User: The target is an Rrf2 family transcriptional regulator from the Terrabacteria group, possibly just one domain of it: MRLTAKSEYGLLAMMDLACRGGVSPVSAREISERQVIPAKFLEQLFAGLRKAGLVTAVRGARGGFILVRDPSQITVLHVVEALEGPLKTTVCGGDRGASCGKNEACAAAAVWERATEAVRSVFENTTLAELASAQERLDAPRAARDTKNSGGS

The starting design is this minibinder: SDPRAVLEEYAADARAGISPSRARYMARTLEILLKDMEEDDDDDDEDAEIISRMEDLIDYLKDYYENN

In silico complex, binder last:
């Protein structure tokens, strides 16, 4: 399974857009600063996300990126596959024989396939709207973090 | 271009049927893109066609979700 920094930063960038409502343009600079993503890497991420049709650019002084679909219609799987390609774990590359079908005849491959499907299920069932809501709850002000031992180290 | 790609997708979705909430989102997105294109001093003839189609689709979407 190949989940790289692209997926990690891509999810942060997409969640950031979702937190701003999806239709309010957010500049790459704002995302880079809030999410601590290297600016050059963020440019590459948005090129891929645009190509996948998940975001579009708005030009001009008040420009930035917006989501093409409502955050409730964009899954984590959509973002990951836009940036990494289809999820798969098999390393049975090479052609050991076109008729071999090793993926289905290999006991070890079955374990990797089950793990991939478990990950796919989690990503497929998680929307950007859910991520944005969860993040907003974490960012919400609160009266206390029970500060009685907060200074004790 | 990105505006044309969005317009084409939205037009297809509207023809296939959409919910009022999706229509509202699409109308807002198109308004943002339209405003951005109109503020650009570079008057491209291709933009004039896209702008006209966006205006028509915005009117359709707004009428749809205001009545549903």
């Amino acid at each position: 399974m190949r989940l790289t920094a692209k997926s990690e930063y891509g999810l942060l960038a997409m969640m950031d857009l979702a937190c701003r409502g999806g239709v309010s343009p957010v500049s790459a600079r704002e995302i880079s600063e809030r999410q601590v993503i290297p600016a050059k890497f963020l440019e590459q991420l948005f090129a891929g996300l645009r190509k996948a049709g998940l975001v579009t650019a708005v030009r001009g002084a008040r420009g930035g990126f917006i989501l093409v679909r409502d955050p409730s219609q964009i899954t984590v799987l959509h973002v990951v596959e836009a940036l990494e390609g289809p999820l798969k774990t098999t390393v049975c590359g090479g052609d050991r024989g076109a008729s071999c079908g090793k993926n289905e005849a290999c006991a070890a491959a079955a374990v990797w396939e089950r793990a991939t499907e478990a990950v796919r299920s989690v990503f497929e069932n998680t929307t950007l709207a859910e991520l944005a809501s969860a993040q907003e709850r974490l960012d919400a002000p609160r009266a206390a973090r029970d500060t009685k031992n907060s200074g004790g180290s | 271009s990105d505006p044309r790609a969005v317009l084409e997708e939205y037009a297809a979705d509207a023809r296939a049927g959409i919910s009022p909430s999706r229509a509202r989102y699409m109308a807002r997105t198109l308004e943002i893109l339209l405003k951005d294109m109109e503020e650009d001093d570079d008057d491209d003839d291709e933009d004039a066609e896209i702008i006209s189609r966006m205006e028509d689709l915005i009117d359709y979407l707004k009428d749809y979700y205001e009545n549903n």

How does it sit?

Reply: All structures and binding outcomes here come from computation, not experiment. In the binder's first helix, D2 forms a salt bridge with target R50 and hydrogen bonds to T56 and the A57 backbone. Binder V6 rests on target T56, E9 pairs with R69, and Y10 lies against V68, hydrogen bonding to its backbone.

In the second helix, binder Y25 nestles among target V23, R69, D70 and P71, with hydrogen bonds to the L67 and R69 backbone. Binder R22 meets target Q73, I32 covers V23 and V58, D36 lies along V58 and R59, and K35 sits near the like-charged R62.

User: What happens with D2Y and T29I?

Reply: This candidate comes out behind the start in the prediction, with no reliable placement. Tyrosine lacks the charge that pairs binder D2 with target R50, a possible cause. Binder T29, which grazes target V23, I66 and L67, changes too, so the blame cannot be assigned.

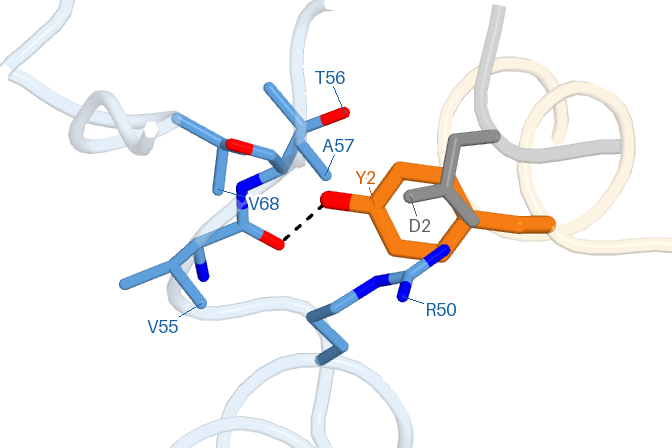
D2Y near target R50, T56 and A57, with the old side chain gray, the new one orange and target residues blue. Here and below, any dashes link polar atoms that lie close in one sampled model; a bond that most other predictions lack is treated as absent in the text.

User: What about Y10K, R22K and D36F?

Reply: Predicted binding is weaker, and the pose is uncertain. The binder gives up the ring that lies on target V68, shortens the side chain meeting Q73, and puts a bulky nonpolar group where aspartate hydrogen bonds to the R59 backbone. Any of these could matter.

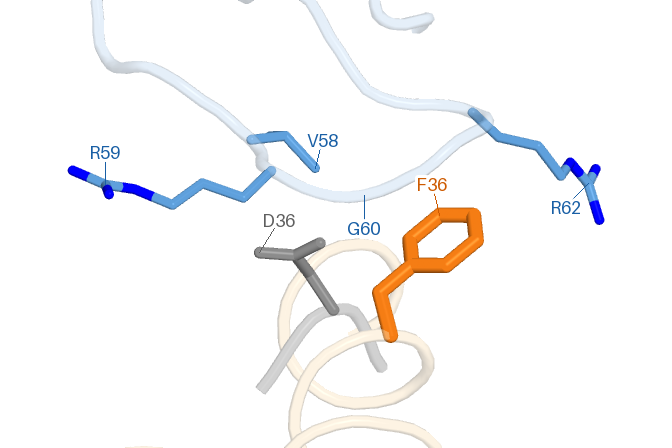
D36F laid onto the earlier design's pose, beside target V58, R59 and R62.

User: And Y10I with D36N?

Reply: The pair underperforms in silico, again without a dependable pose. Isoleucine cannot reproduce binder Y10's side-chain hydrogen bond to the target V68 backbone. Asparagine keeps D36's size but removes a negative charge beside target R59.

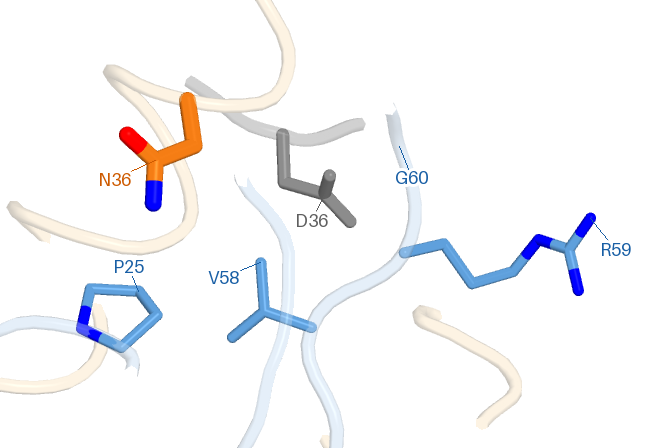
D36N near target V58, R59 and G60.

User: How do D2W and Y10L fare?

Reply: This is expected to be a weaker binder, and its position is unresolved. Both replacements are hydrophobic, which may suit poorly where the originals make polar contacts, binder D2 with target R50 and Y10 with the V68 backbone.

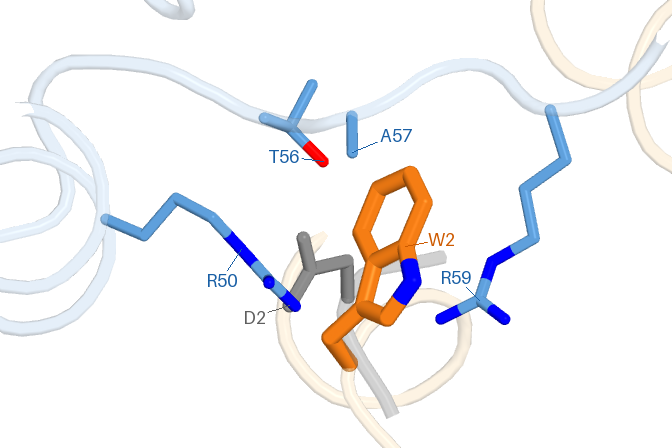
D2W laid onto the earlier design's pose, near target R50, T56 and A57.

User: Suppose the replacements are V6L, Y25W and T29I.

Reply: Predicted binding is reduced, with no trustworthy pose, so the start remains the best design so far. All three side chains grow. Tryptophan may not fit binder Y25's niche by target V23 and P71, though crowding at position 6, against target T56, or at 29 is also possible.

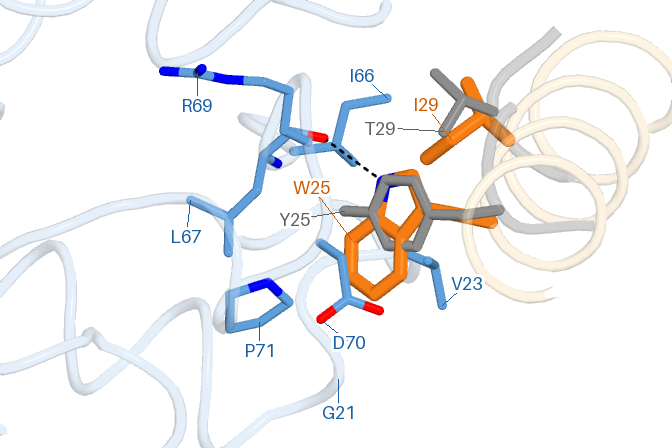
Y25W and T29I among target V23, I66, L67, R69 and P71.

User: What does M26Y do?

Reply: It comes out ahead in the prediction and becomes the best design so far. Binder M26 has no consistent target contact, and the tyrosine only brushes target V68. Elsewhere, binder V6 gains contact with target V68, and D40 with R59. The benefit may be indirect, through how the helices settle.

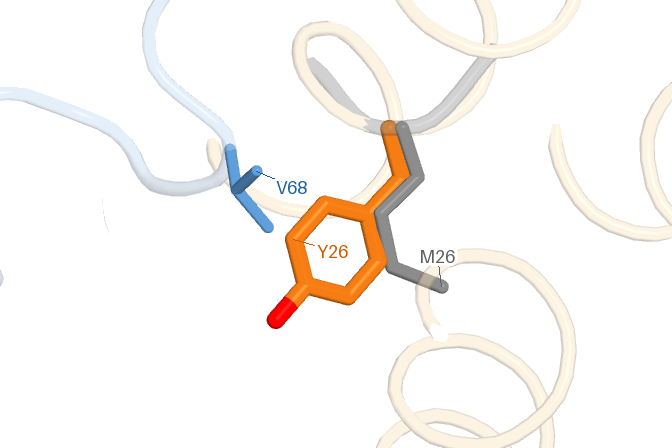
M26Y beside target V68.

User: On that design, what about D2E and Y25H?

Reply: Predicted binding is much weaker, and no clear pose emerges. Glutamate preserves the charge facing target R50. Histidine shrinks the ring that spans target V23 and R69 through P71 and removes its hydroxyl, making it the likelier culprit, though neither replacement is isolated.

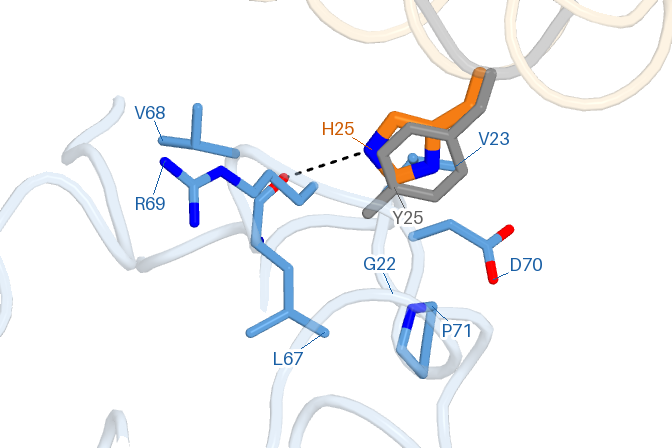
Y25H among target V23, L67, R69, D70 and P71.

User: And R22T with D36E?

Reply: The candidate underperforms the best design so far in silico. Binder T22 hydrogen bonds to target Q73, which arginine only skims here, and binder D13 gains a salt bridge to target R69. But E36 retains only the contact with target V58, losing aspartate's salt bridge and backbone hydrogen bond to R59. The new contacts of binder V6 and D40 also disappear. Charge alone seems insufficient at 36, where the extra length may misplace it.

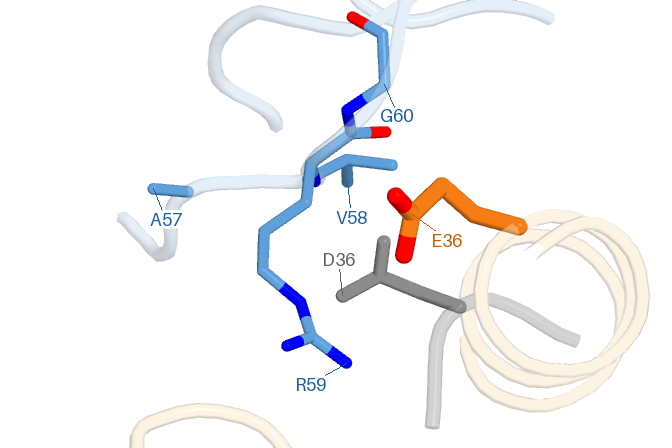
D36E beside target V58, R59 and G60.

User: How about M37Q and D40Y?

Reply: Predicted binding is improved, and both are carried forward. Binder Q37 lightly touches target R59, where methionine has no lasting contact. Y40 gives up aspartate's salt bridge to R59 but lies across both R59 and G60 of the target, while binder D41 takes up the pairing. Covering this loop while retaining a nearby charge may explain the gain.

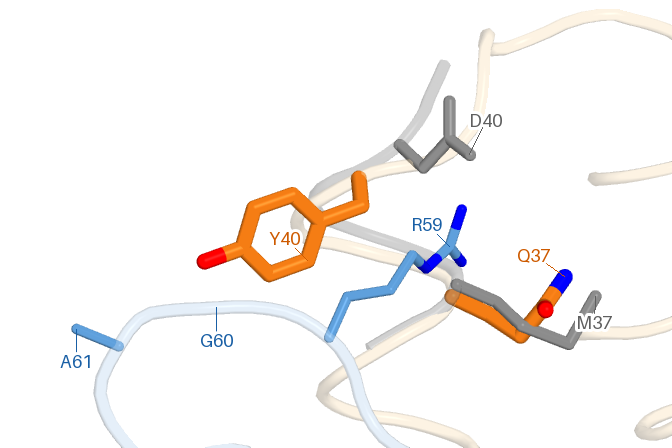
D40Y and M37Q near target R59, G60 and A61.

User: What comes of D2E with R22I?

Reply: This is expected to be a stronger binder, making it the best design so far. Binder E2 keeps the salt bridge to target R50 and also rests on and hydrogen bonds to T56, contacts that D2 lacks in the preceding design. I22 meets target Q73, as arginine does. The credit cannot be divided, but glutamate is evidently tolerated, which points further at Y25H in its earlier pairing.

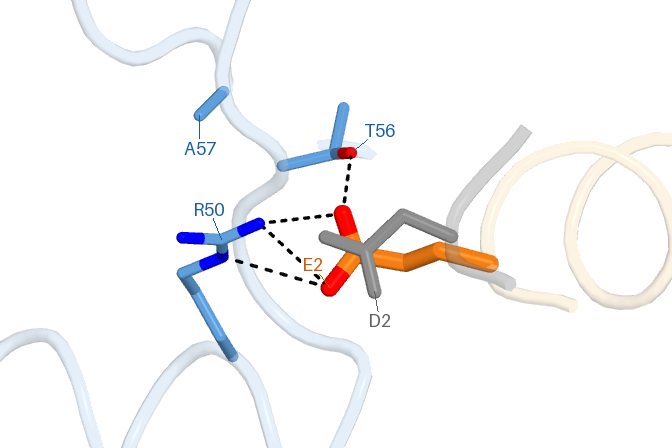
D2E near target R50, T56 and A57.

User: What about Y25H with Y40E?

Reply: It comes out far behind in the prediction. Binder H25 keeps the backbone hydrogen bonds to target L67 and R69 but no longer reaches P71. E40 forms a salt bridge with target R59 but leaves G60, and binder D41 loses its own bridge. Both tyrosines may be valuable for the surface they cover.

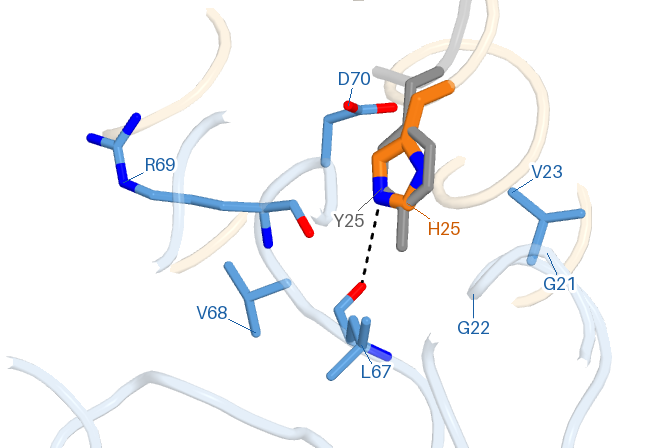
Y25H near target V23, L67, R69 and D70.

User: And E2W with Y40L?

Reply: Predicted binding is greatly reduced, leaving no credible pose. Tryptophan cannot replace binder E2's salt bridge to target R50, and leucine lacks the flat ring that Y40 lays on the target's R59 and G60.

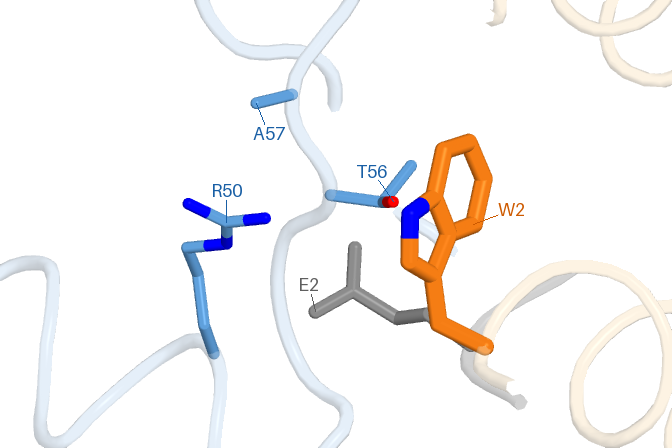
E2W laid onto the earlier design's pose, by target R50, T56 and A57.

User: How do E2L and Q37R compare?

Reply: They underperform badly in silico, and the binder cannot be placed with confidence. Leucine removes the acid facing target R50, while arginine brings positive charge to a position that grazes target R59. Lost attraction and added repulsion are both plausible.

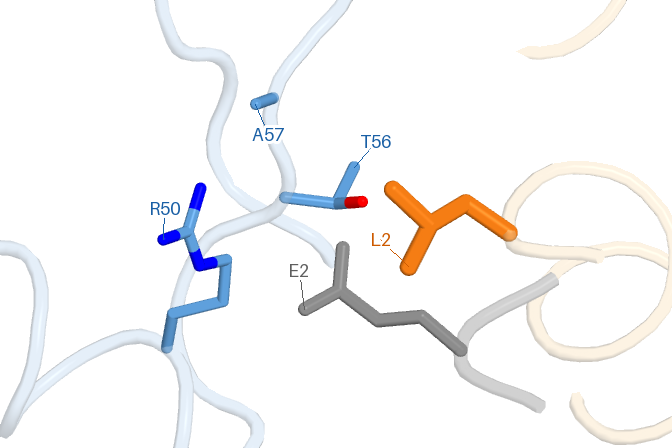
E2L near target R50, T56 and A57.

User: What happens with E9F and D13I?

Reply: The result is expected to be a much weaker binder, with no settled pose. Binder E9 pairs with target R69, whereas D13 has no regular contact. Replacing both acids with hydrophobic groups may leave that arginine in unfavorable surroundings.

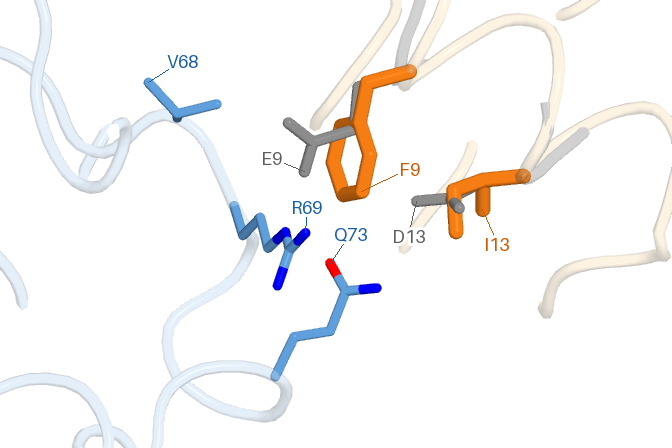
E9F and D13I laid onto the earlier design's pose, near target V68, R69 and Q73.

User: And Y26F with Y40F?

Reply: Predicted binding is far weaker, and the pose becomes uncertain. Each replacement removes only a hydroxyl. Binder Y26 just skims target V68 and Q73, Y40 lies on R59 and G60, and neither shows a hydrogen bond to the target. The contacts do not explain this drop.

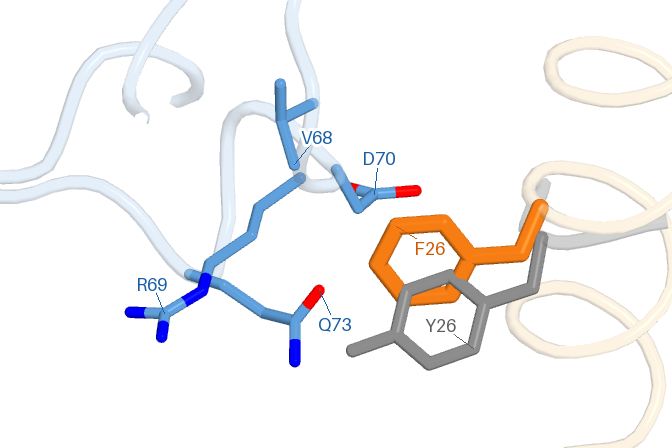
Y26F laid onto the earlier design's pose, near target V68, R69 and Q73.

User: What does D36Q do alone?

Reply: It comes out behind in the prediction. Binder Q36 still lies on target V58 and R59 and hydrogen bonds to the R59 backbone. However, the salt bridge to R59 goes, as does binder D41's. Together with the D36E candidate, this suggests the site prefers both aspartate's charge and its short reach.

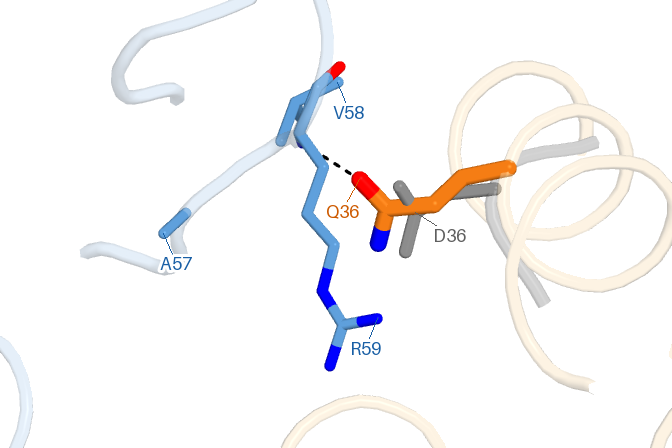
D36Q beside target A57, V58 and R59.

User: What if D36Q comes with Y40E?

Reply: Predicted binding is again reduced relative to the best design so far. Binder Q36 behaves as before. E40 supplies a salt bridge to target R59, but the tyrosine's cover over R59 and G60 is lost, along with binder D41's bridge. Moving the acid apparently does not compensate.

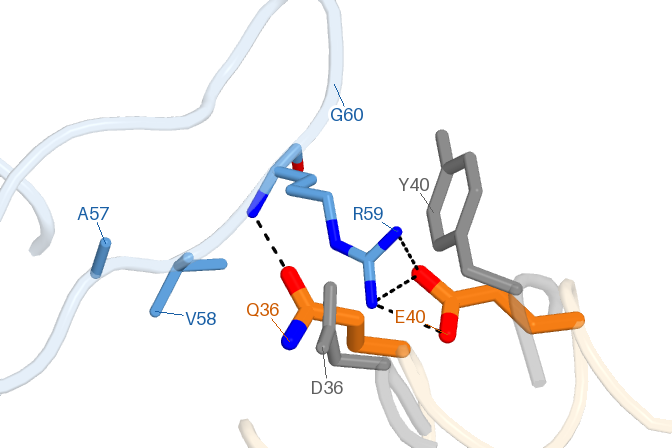
D36Q and Y40E near target V58, R59 and G60.

User: How about V6I, E9Q and T29V?

Reply: This candidate outperforms the best design so far in silico, and all three are kept. Binder I6 contacts target T56 as well as the V68 that valine touches. V29 adds a light touch on target V68 to threonine's on V23, I66 and L67, and binder I32 gains target I66. Q9 loses the salt bridge to target R69, so that bridge appears dispensable here. Closer nonpolar packing may be responsible, though no single replacement can be credited.

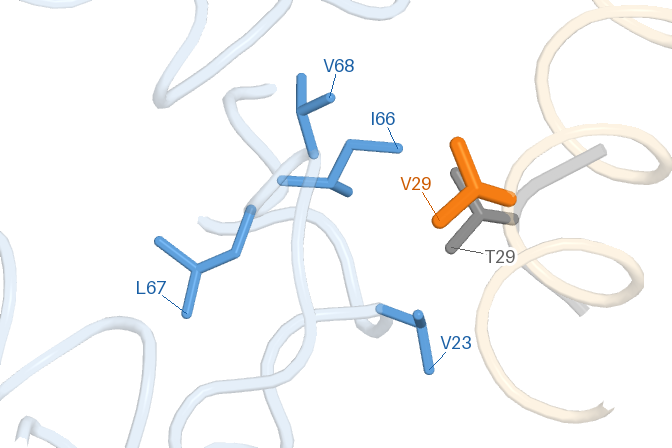
T29V near target V23, I66, L67 and V68.

User: Which design is best overall?

Reply: That one, carrying D2E, V6I, E9Q, R22I, M26Y, T29V, M37Q and D40Y. Its modelled interface is confident, and its predicted binding is far stronger than the start's.

Its sequence is: SEPRAILEQYAADARAGISPSIARYYARVLEILLKDQEEYDDDDDEDAEIISRMEDLIDYLKDYYENN

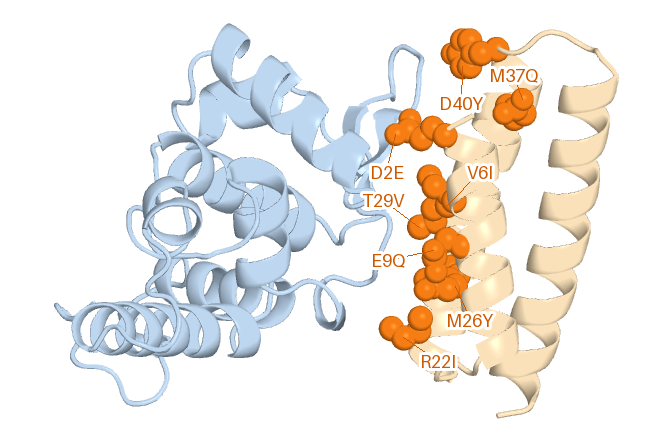
The whole final complex, with the target pale blue, the binder pale orange and side chains that differ from the start as orange spheres.

User: So what does this target want from a binder?

Reply: The predictions favor acids facing the target's R50 and R59: glutamate or aspartate at binder position 2, and aspartate at 36, supported by D41. Between them, they favor branched nonpolar side chains, I6, V29 and I32, over the target's T56, V68, I66, V58 and V23.

They also favor tyrosines: binder Y25 reaching from target V23 to P71 with backbone hydrogen bonds, Y10 against V68, Y40 over R59 and G60, and Y26 at the edge. Binder position 22 accepts isoleucine, and 9 and 37 accept glutamine.

The predictions argue against hydrophobic groups at 2, longer or neutral residues at 36, replacing those tyrosines, arginine at 37, and making both 9 and 13 hydrophobic. Isoleucine at 29 also appears only in candidates that fall behind. Most of these preferences are inferred from combined replacements, and only M26Y and D36Q are assessed alone.